Shaping a nanobody against a Bradyrhizobium DUF1508 protein

The nanobody covers a surface of its target, a DUF1508 domain-containing protein from Bradyrhizobium, where a strand lies beside a helix. The strand offers backbone hydrogen bonds and nonpolar side chains, while the helix mixes hydrophobic and acidic residues.

Target sequence: MTSSPNDHFVVTYQQGERPDRWSWEIRRRSKPLGIKMTGDGYQSDSAARFAGKQALADFLAELSKEEKLPRK

Starting binder: QVQLQESGGGLVQAGESLRLSCAASGGTSSIKILGWFRQAPGKEREFVASIFIRGGRRYAMDFVKGRFTISRDNSKNTLYLQMNSLKPEDTAVYYCAAALRYSALPRPRYYDYWGQGTQVTVSS

Folding the sequences together gives this model.
Amino acid sequence: MTSSPNDHFVVTYQQGERPDRWSWEIRRRSKPLGIKMTGDGYQSDSAARFAGKQALADFLAELSKEEKLPRK
Amino acid sequence: QVQLQESGGGLVQAGESLRLSCAASGGTSSIKILGWFRQAPGKEREFVASIFIRGGRRYAMDFVKGRFTISRDNSKNTLYLQMNSLKPEDTAVYYCAAALRYSALPRPRYYDYWGQGTQVTVSS
Repeated sequence: MTSSPNDHFVVTYQQGERPDRWSWEIRRRSKPLGIKMTGDGYQSDSAARFAGKQALADFLAELSKEEKLPRK
Repeated sequence: QVQLQESGGGLVQAGESLRLSCAASGGTSSIKILGWFRQAPGKEREFVASIFIRGGRRYAMDFVKGRFTISRDNSKNTLYLQMNSLKPEDTAVYYCAAALRYSALPRPRYYDYWGQGTQVTVSS
């Protein structure tokens, strides 16, 4: 086991006082990511959370492929 | 064939601002992500920020937090990088790049088309 499960996670937050403007952000528990990954313009907390989890899954899946490929 | 052309680079003093532009032409409907990279002498090309063509998704490196803002116009053919509070360590050739897949990681090898670059030099 080379990494902890759930090291990366999604947070959601409202943009200002607009109840229909939600955002997601990907964060890492073990140490700062060094990069801010966000999505804006969602109409609800659950819509933002779903979209953020999709983005996280895509990111981790592609990162996993990269770790398995020979370096050039 | 996507073609990208940067402009807006130059020589400025520390603390000043510059706005870079990137005009996209050719098969631009295939573009999923537009991004900015930079390369300082003797260093590898590094990711700066990106904006996804659909939705509100954006990536930006922490070292530019609060200083650089990526945007594009409503036509979706021009990408901008507003660079404020410039520092000598921001000196580099800045490149516009386009990726054809939403899954592309914010790394150079995942971007399919590149501009020629524009020099930004920040003196102290």

Residues are numbered sequentially along each chain, without an antibody scheme. At the start, binder G56, R58, A60 and D62 pair backbone to backbone with target D40, T38, K36 and G34. Binder R57 lies against target W24 and A55, and CDR3 meets the helix. Nothing here is measured: the structures are computed, and every statement about binding is inferred from them.

What do R57Y in CDR2 and S103N in CDR3 do to the starting binder?

Prediction: The modelled interaction gets much weaker. Binder R57 originally rests on target W24 and A55, and binder S103 grazes target E62. The mutant cannot be placed reliably, and this pair alone cannot show which edit is responsible. The start remains the running best.

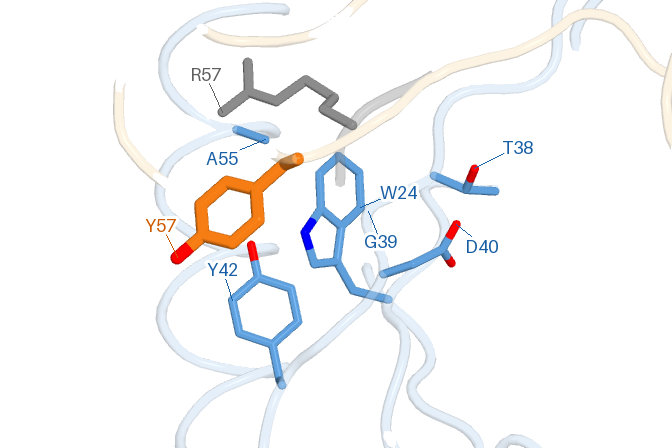
R57Y near target W24 and A55, with the old side chain gray, the new one orange and target residues blue. Each close-up shows one of several predicted models, with close polar atoms joined by dashes; the text counts only contacts that most of the models share.

How does K32Y in CDR1 fare?

Prediction: This edit is expected to help, and it joins the running best. Neither lysine nor tyrosine keeps a steady contact with the target, and the backbone bond from binder G56 to target D40 disappears. The contacts do not explain the gain.

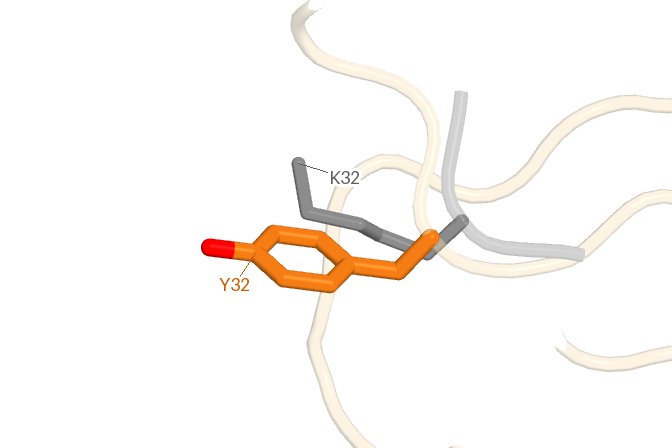
K32Y, with no target residue near enough to draw.

What happens with R57G and S103H together?

Prediction: The pair is predicted to be neutral and is not kept. Binder R57 gives up its packing on target W24 and A55 and a salt bridge to target D58, while glycine only brushes target T38 and G39. Binder H103 makes slight contact with target E62. New hydrogen bonds from binder G56, R58 and Y102 to target D40, T38 and D58 may compensate.

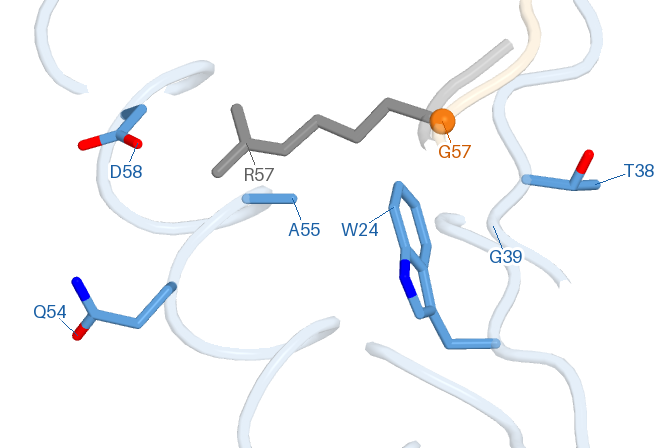
R57G beside target W24, T38, G39, A55 and D58.

What is the effect of L105N in CDR3?

Prediction: A large predicted loss leaves the running best unchanged. Binder L105 nestles against target F59, E62, L63 and E66, whereas the asparagine mutant has no dependable pose. A shorter, polar amide probably covers the hydrophobic part of this helix poorly.

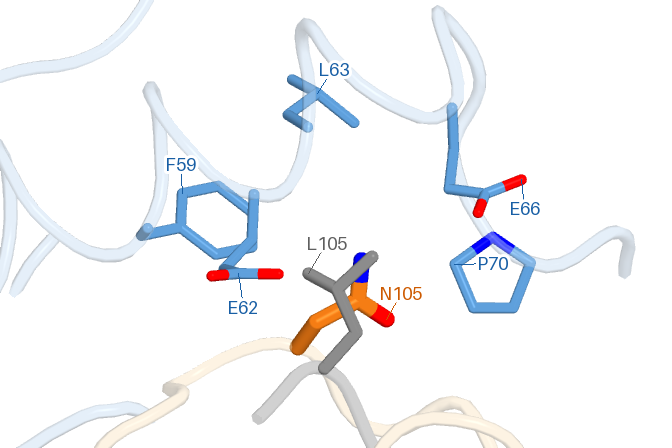
L105N facing target F59, E62, L63 and E66.

What does R57Y do by itself?

Prediction: It is predicted to be strongly deleterious, so arginine stays. Binder R57 contacts target W24, A55 and D58, but with tyrosine the binder's placement becomes uncertain. A rigid ring may not fit where a flexible chain does. This edit could account for the first mutant's result without S103N.

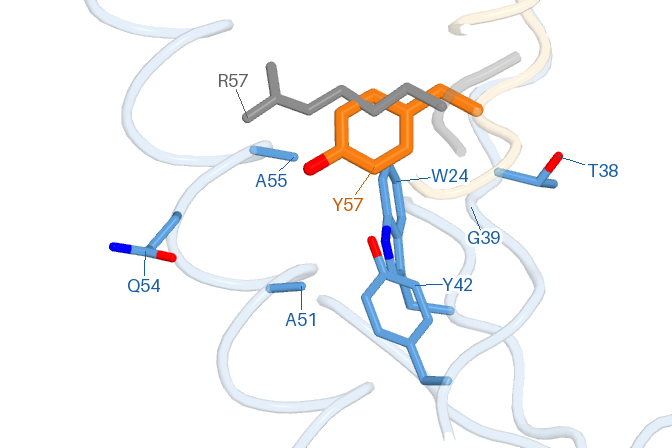
R57Y among target W24, T38, G39, Y42 and A55.

How does the binder respond to Y110K in CDR3?

Prediction: The modelled interaction gets stronger, and this mutant becomes the running best. Tyrosine packs against and hydrogen-bonds to target E66, while lysine merely skims target E62. Elsewhere, binder Y102 gains packing and a hydrogen bond with target D58, and binder G56 regains target D40. The links from binder G55 to target Y42 and binder R57 to target D58 go. The benefit may come from this rearrangement or from added positive charge near an acidic helix.

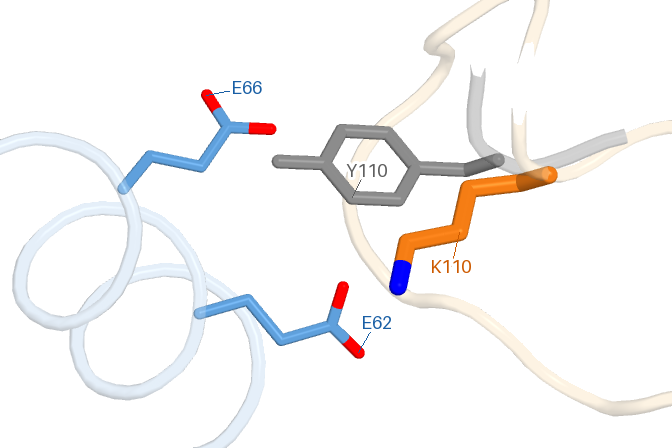
Y110K near target E62 and E66.

What follows from combining G56Y in CDR2 with L105H?

Prediction: The pair is expected to hurt and is set aside. The pose shifts, with binder Y56 lying on target W24 and A55 instead of pairing with target D40. Binder R57 leaves target W24 and takes over its neighbour's backbone bond to target T38, suggesting a slipped strand register. Binder H105 hydrogen-bonds to target E66 but lacks leucine's packing on target F59. Either edit could be costly.

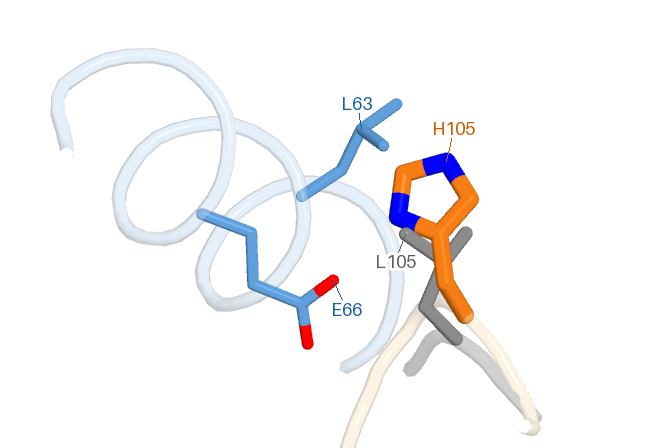
L105H near target L63 and E66, with the old binder laid onto the new pose.

What does R58K in CDR2 change?

Prediction: The modelled interaction stays about the same, as does the running best. Both residues make the same backbone bond to target T38. Since that bond uses main-chain atoms, exchanging one long, positive side chain for another plausibly matters little.

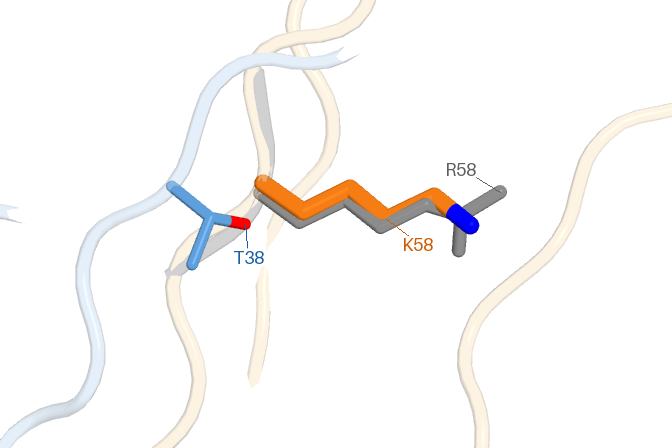
R58K beside target T38.

How does Y102F in CDR3 compare?

Prediction: It is predicted to be neutral and is not adopted. Phenylalanine still rests on target D58 but cannot make tyrosine's hydrogen bond to it, and binder A104 loses its packing on target F59. The hydroxyl appears dispensable when the ring remains.

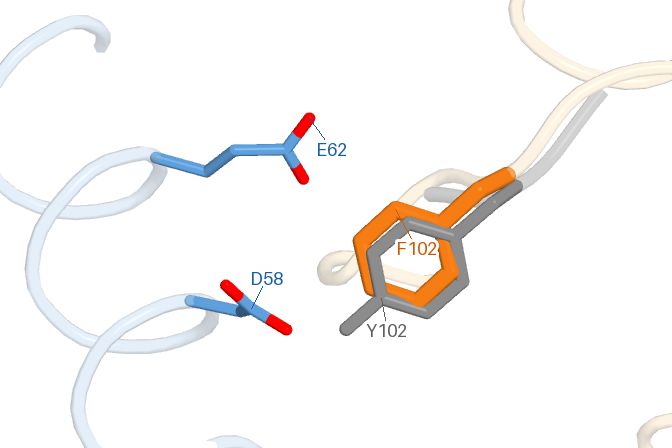
Y102F near target D58 and E62.

What happens when G56P accompanies R58K?

Prediction: The predicted loss is large, and neither edit is kept. Both positions retain their backbone bonds, proline adds packing on target D40 and Y42, and lysine gains further hydrogen bonding to target T38, so the contacts do not explain it. R58K alone is neutral, which points to proline, perhaps because its ring restricts a backbone that glycine leaves free.

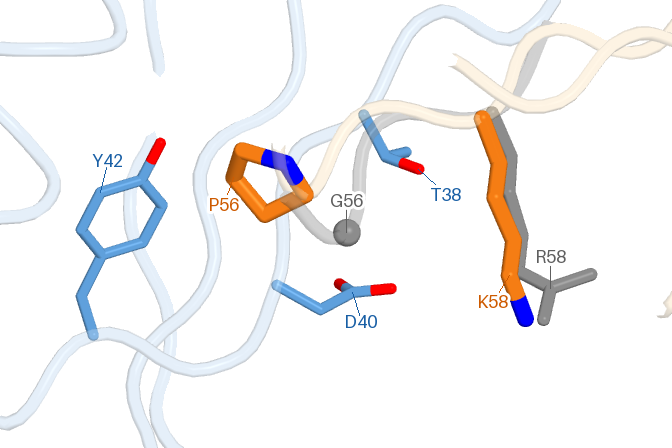
G56P and R58K alongside target T38, D40 and Y42.

What do S29G in CDR1 and R57E do together?

Prediction: They are expected to hurt badly, and the running best stands. Binder position 29 has no lasting target contact either way, and glutamate touches target W24 as arginine does. A negative charge near acidic target D40 and D58 is a plausible cause, though neither edit is tested alone.

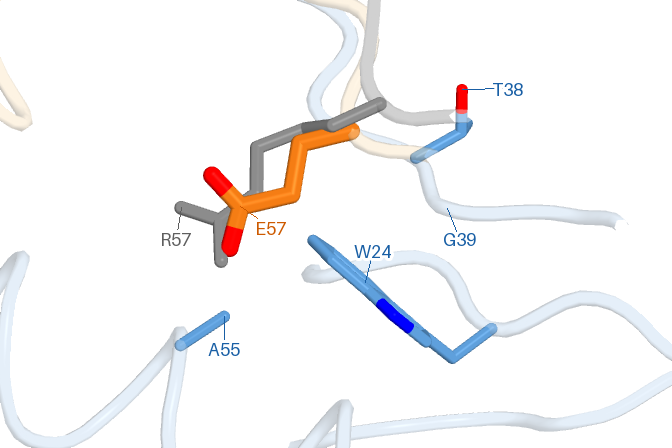
R57E near target W24, T38, G39 and A55.

What about R57M?

Prediction: No appreciable change is expected, and arginine is retained. Methionine preserves the packing on target W24. Its flexible, unbranched chain resembles the stem of arginine, suggesting that positive charge is not essential here.

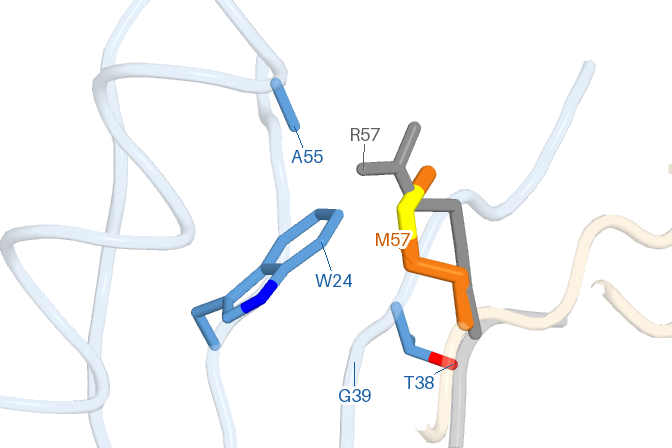
R57M near target W24, T38, G39 and A55.

How does the mutant carrying R57L and Y102H fare?

Prediction: The modelled interaction gets far weaker, so both edits are dropped. Leucine still meets target W24 and histidine still meets target D58, but the hydrogen bond to that aspartate goes, as does the backbone bond from binder G56 to target D40. Earlier mutants lose each bond without predicted harm. Leucine's branching or histidine's smaller, more polar ring may matter more, but their effects cannot be separated.

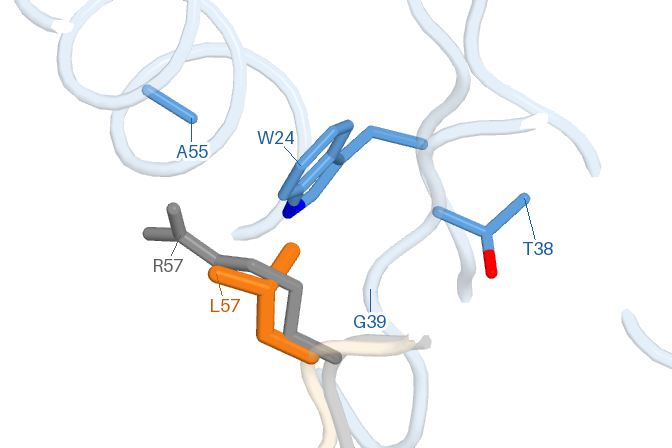
R57L near target W24, T38, G39 and A55.

What comes of R54G in CDR2 with P108A in CDR3?

Prediction: A predicted gain carries both into the running best. Neither position steadily touches the target before or after, and target E62 loses packing from binder A104 and a backbone hydrogen bond from binder L105. The contacts offer no explanation. Altered loop flexibility is possible, but neither edit can be credited alone.

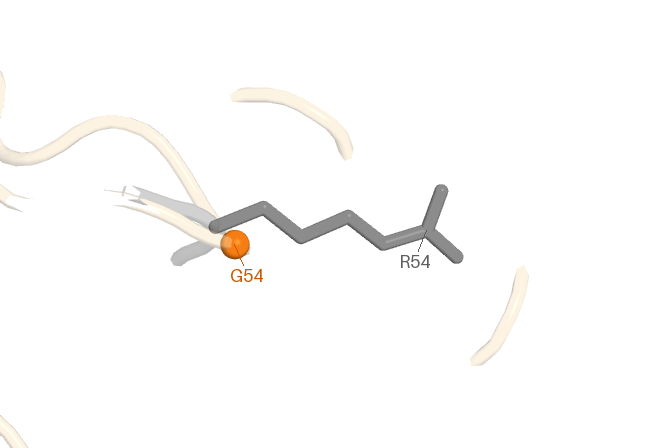
R54G, with no target residue within drawing range.

What does S103N do on its own?

Prediction: It is predicted to be deleterious, and serine stays. Binder S103 now hydrogen-bonds to target E62. Asparagine hardly reaches that glutamate, which also loses its bond to the backbone of binder A104. Serine seems to suit this loop arrangement, although histidine is tolerated alongside R57G in an earlier design, where serine makes no such bond.

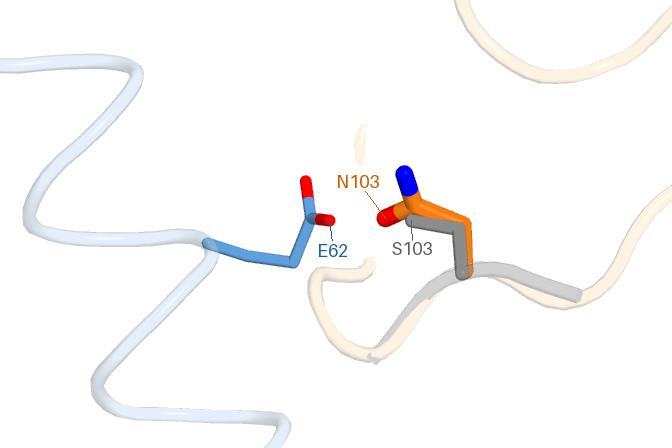
S103N beside target E62.

What is the result of A104Q in CDR3?

Prediction: The edit brings a large predicted loss and is not kept. Like alanine, glutamine contacts target D58 and F59 and bonds through its backbone to target E62. Binder K110 even gains salt bridges to target E62 and E66. However, binder Y102 loses both packing and hydrogen bonding with target D58, and binder R57 leaves target A55. The longer side chain may crowd its neighbours off the helix.

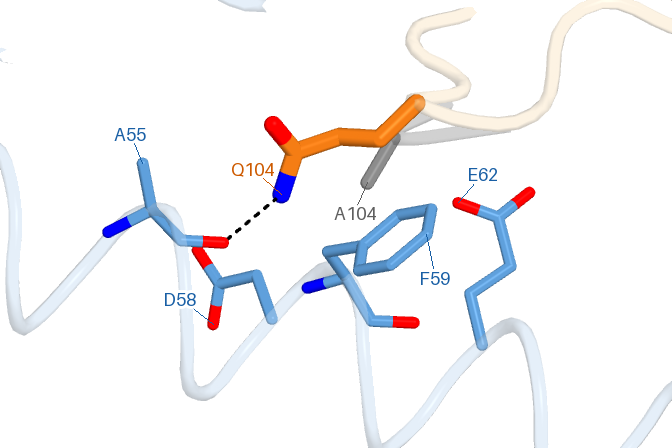
A104Q among target A55, D58, F59 and E62.

The overall best design carries K32Y, R54G, P108A and Y110K. Its modelled interaction is much stronger than that of the start, and its interface is predicted with confidence.

Final binder: QVQLQESGGGLVQAGESLRLSCAASGGTSSIYILGWFRQAPGKEREFVASIFIGGGRRYAMDFVKGRFTISRDNSKNTLYLQMNSLKPEDTAVYYCAAALRYSALPRARKYDYWGQGTQVTVSS

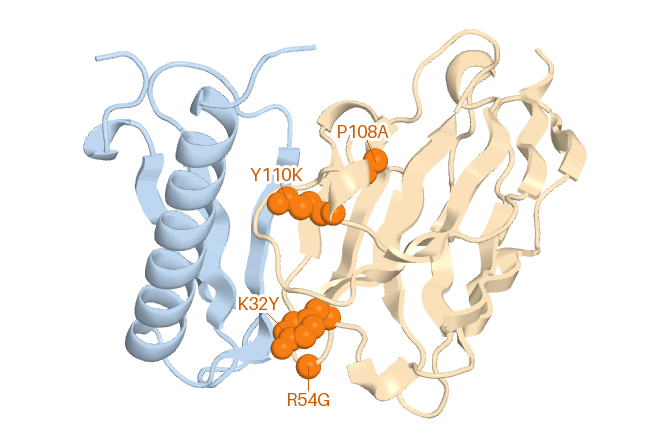
The final complex, with the target pale blue, the binder pale orange and side chains that differ from the start as orange spheres.

Along the target strand, the predictions favor backbone pairing through binder positions 56, 58, 60 and 62, with glycine at 56 and arginine or lysine at 58. Binder F47, Y59, M61 and P106 cover target I35, though none is varied. Against target W24, binder position 57 suits a flexible, unbranched arginine or methionine, with glycine tolerated in one pairing.

Along the helix, they favor tyrosine or phenylalanine at binder 102, serine at 103, a small alanine at 104 and a hydrophobic leucine at 105. Binder R107 and R109 form salt bridges with target E66, and lysine is preferred to tyrosine at binder 110. The predictions argue against R57Y, S103N, A104Q, L105N and probably G56P. They also caution against G56Y, R57E, R57L, Y102H and L105H, although these are seen only in pairs.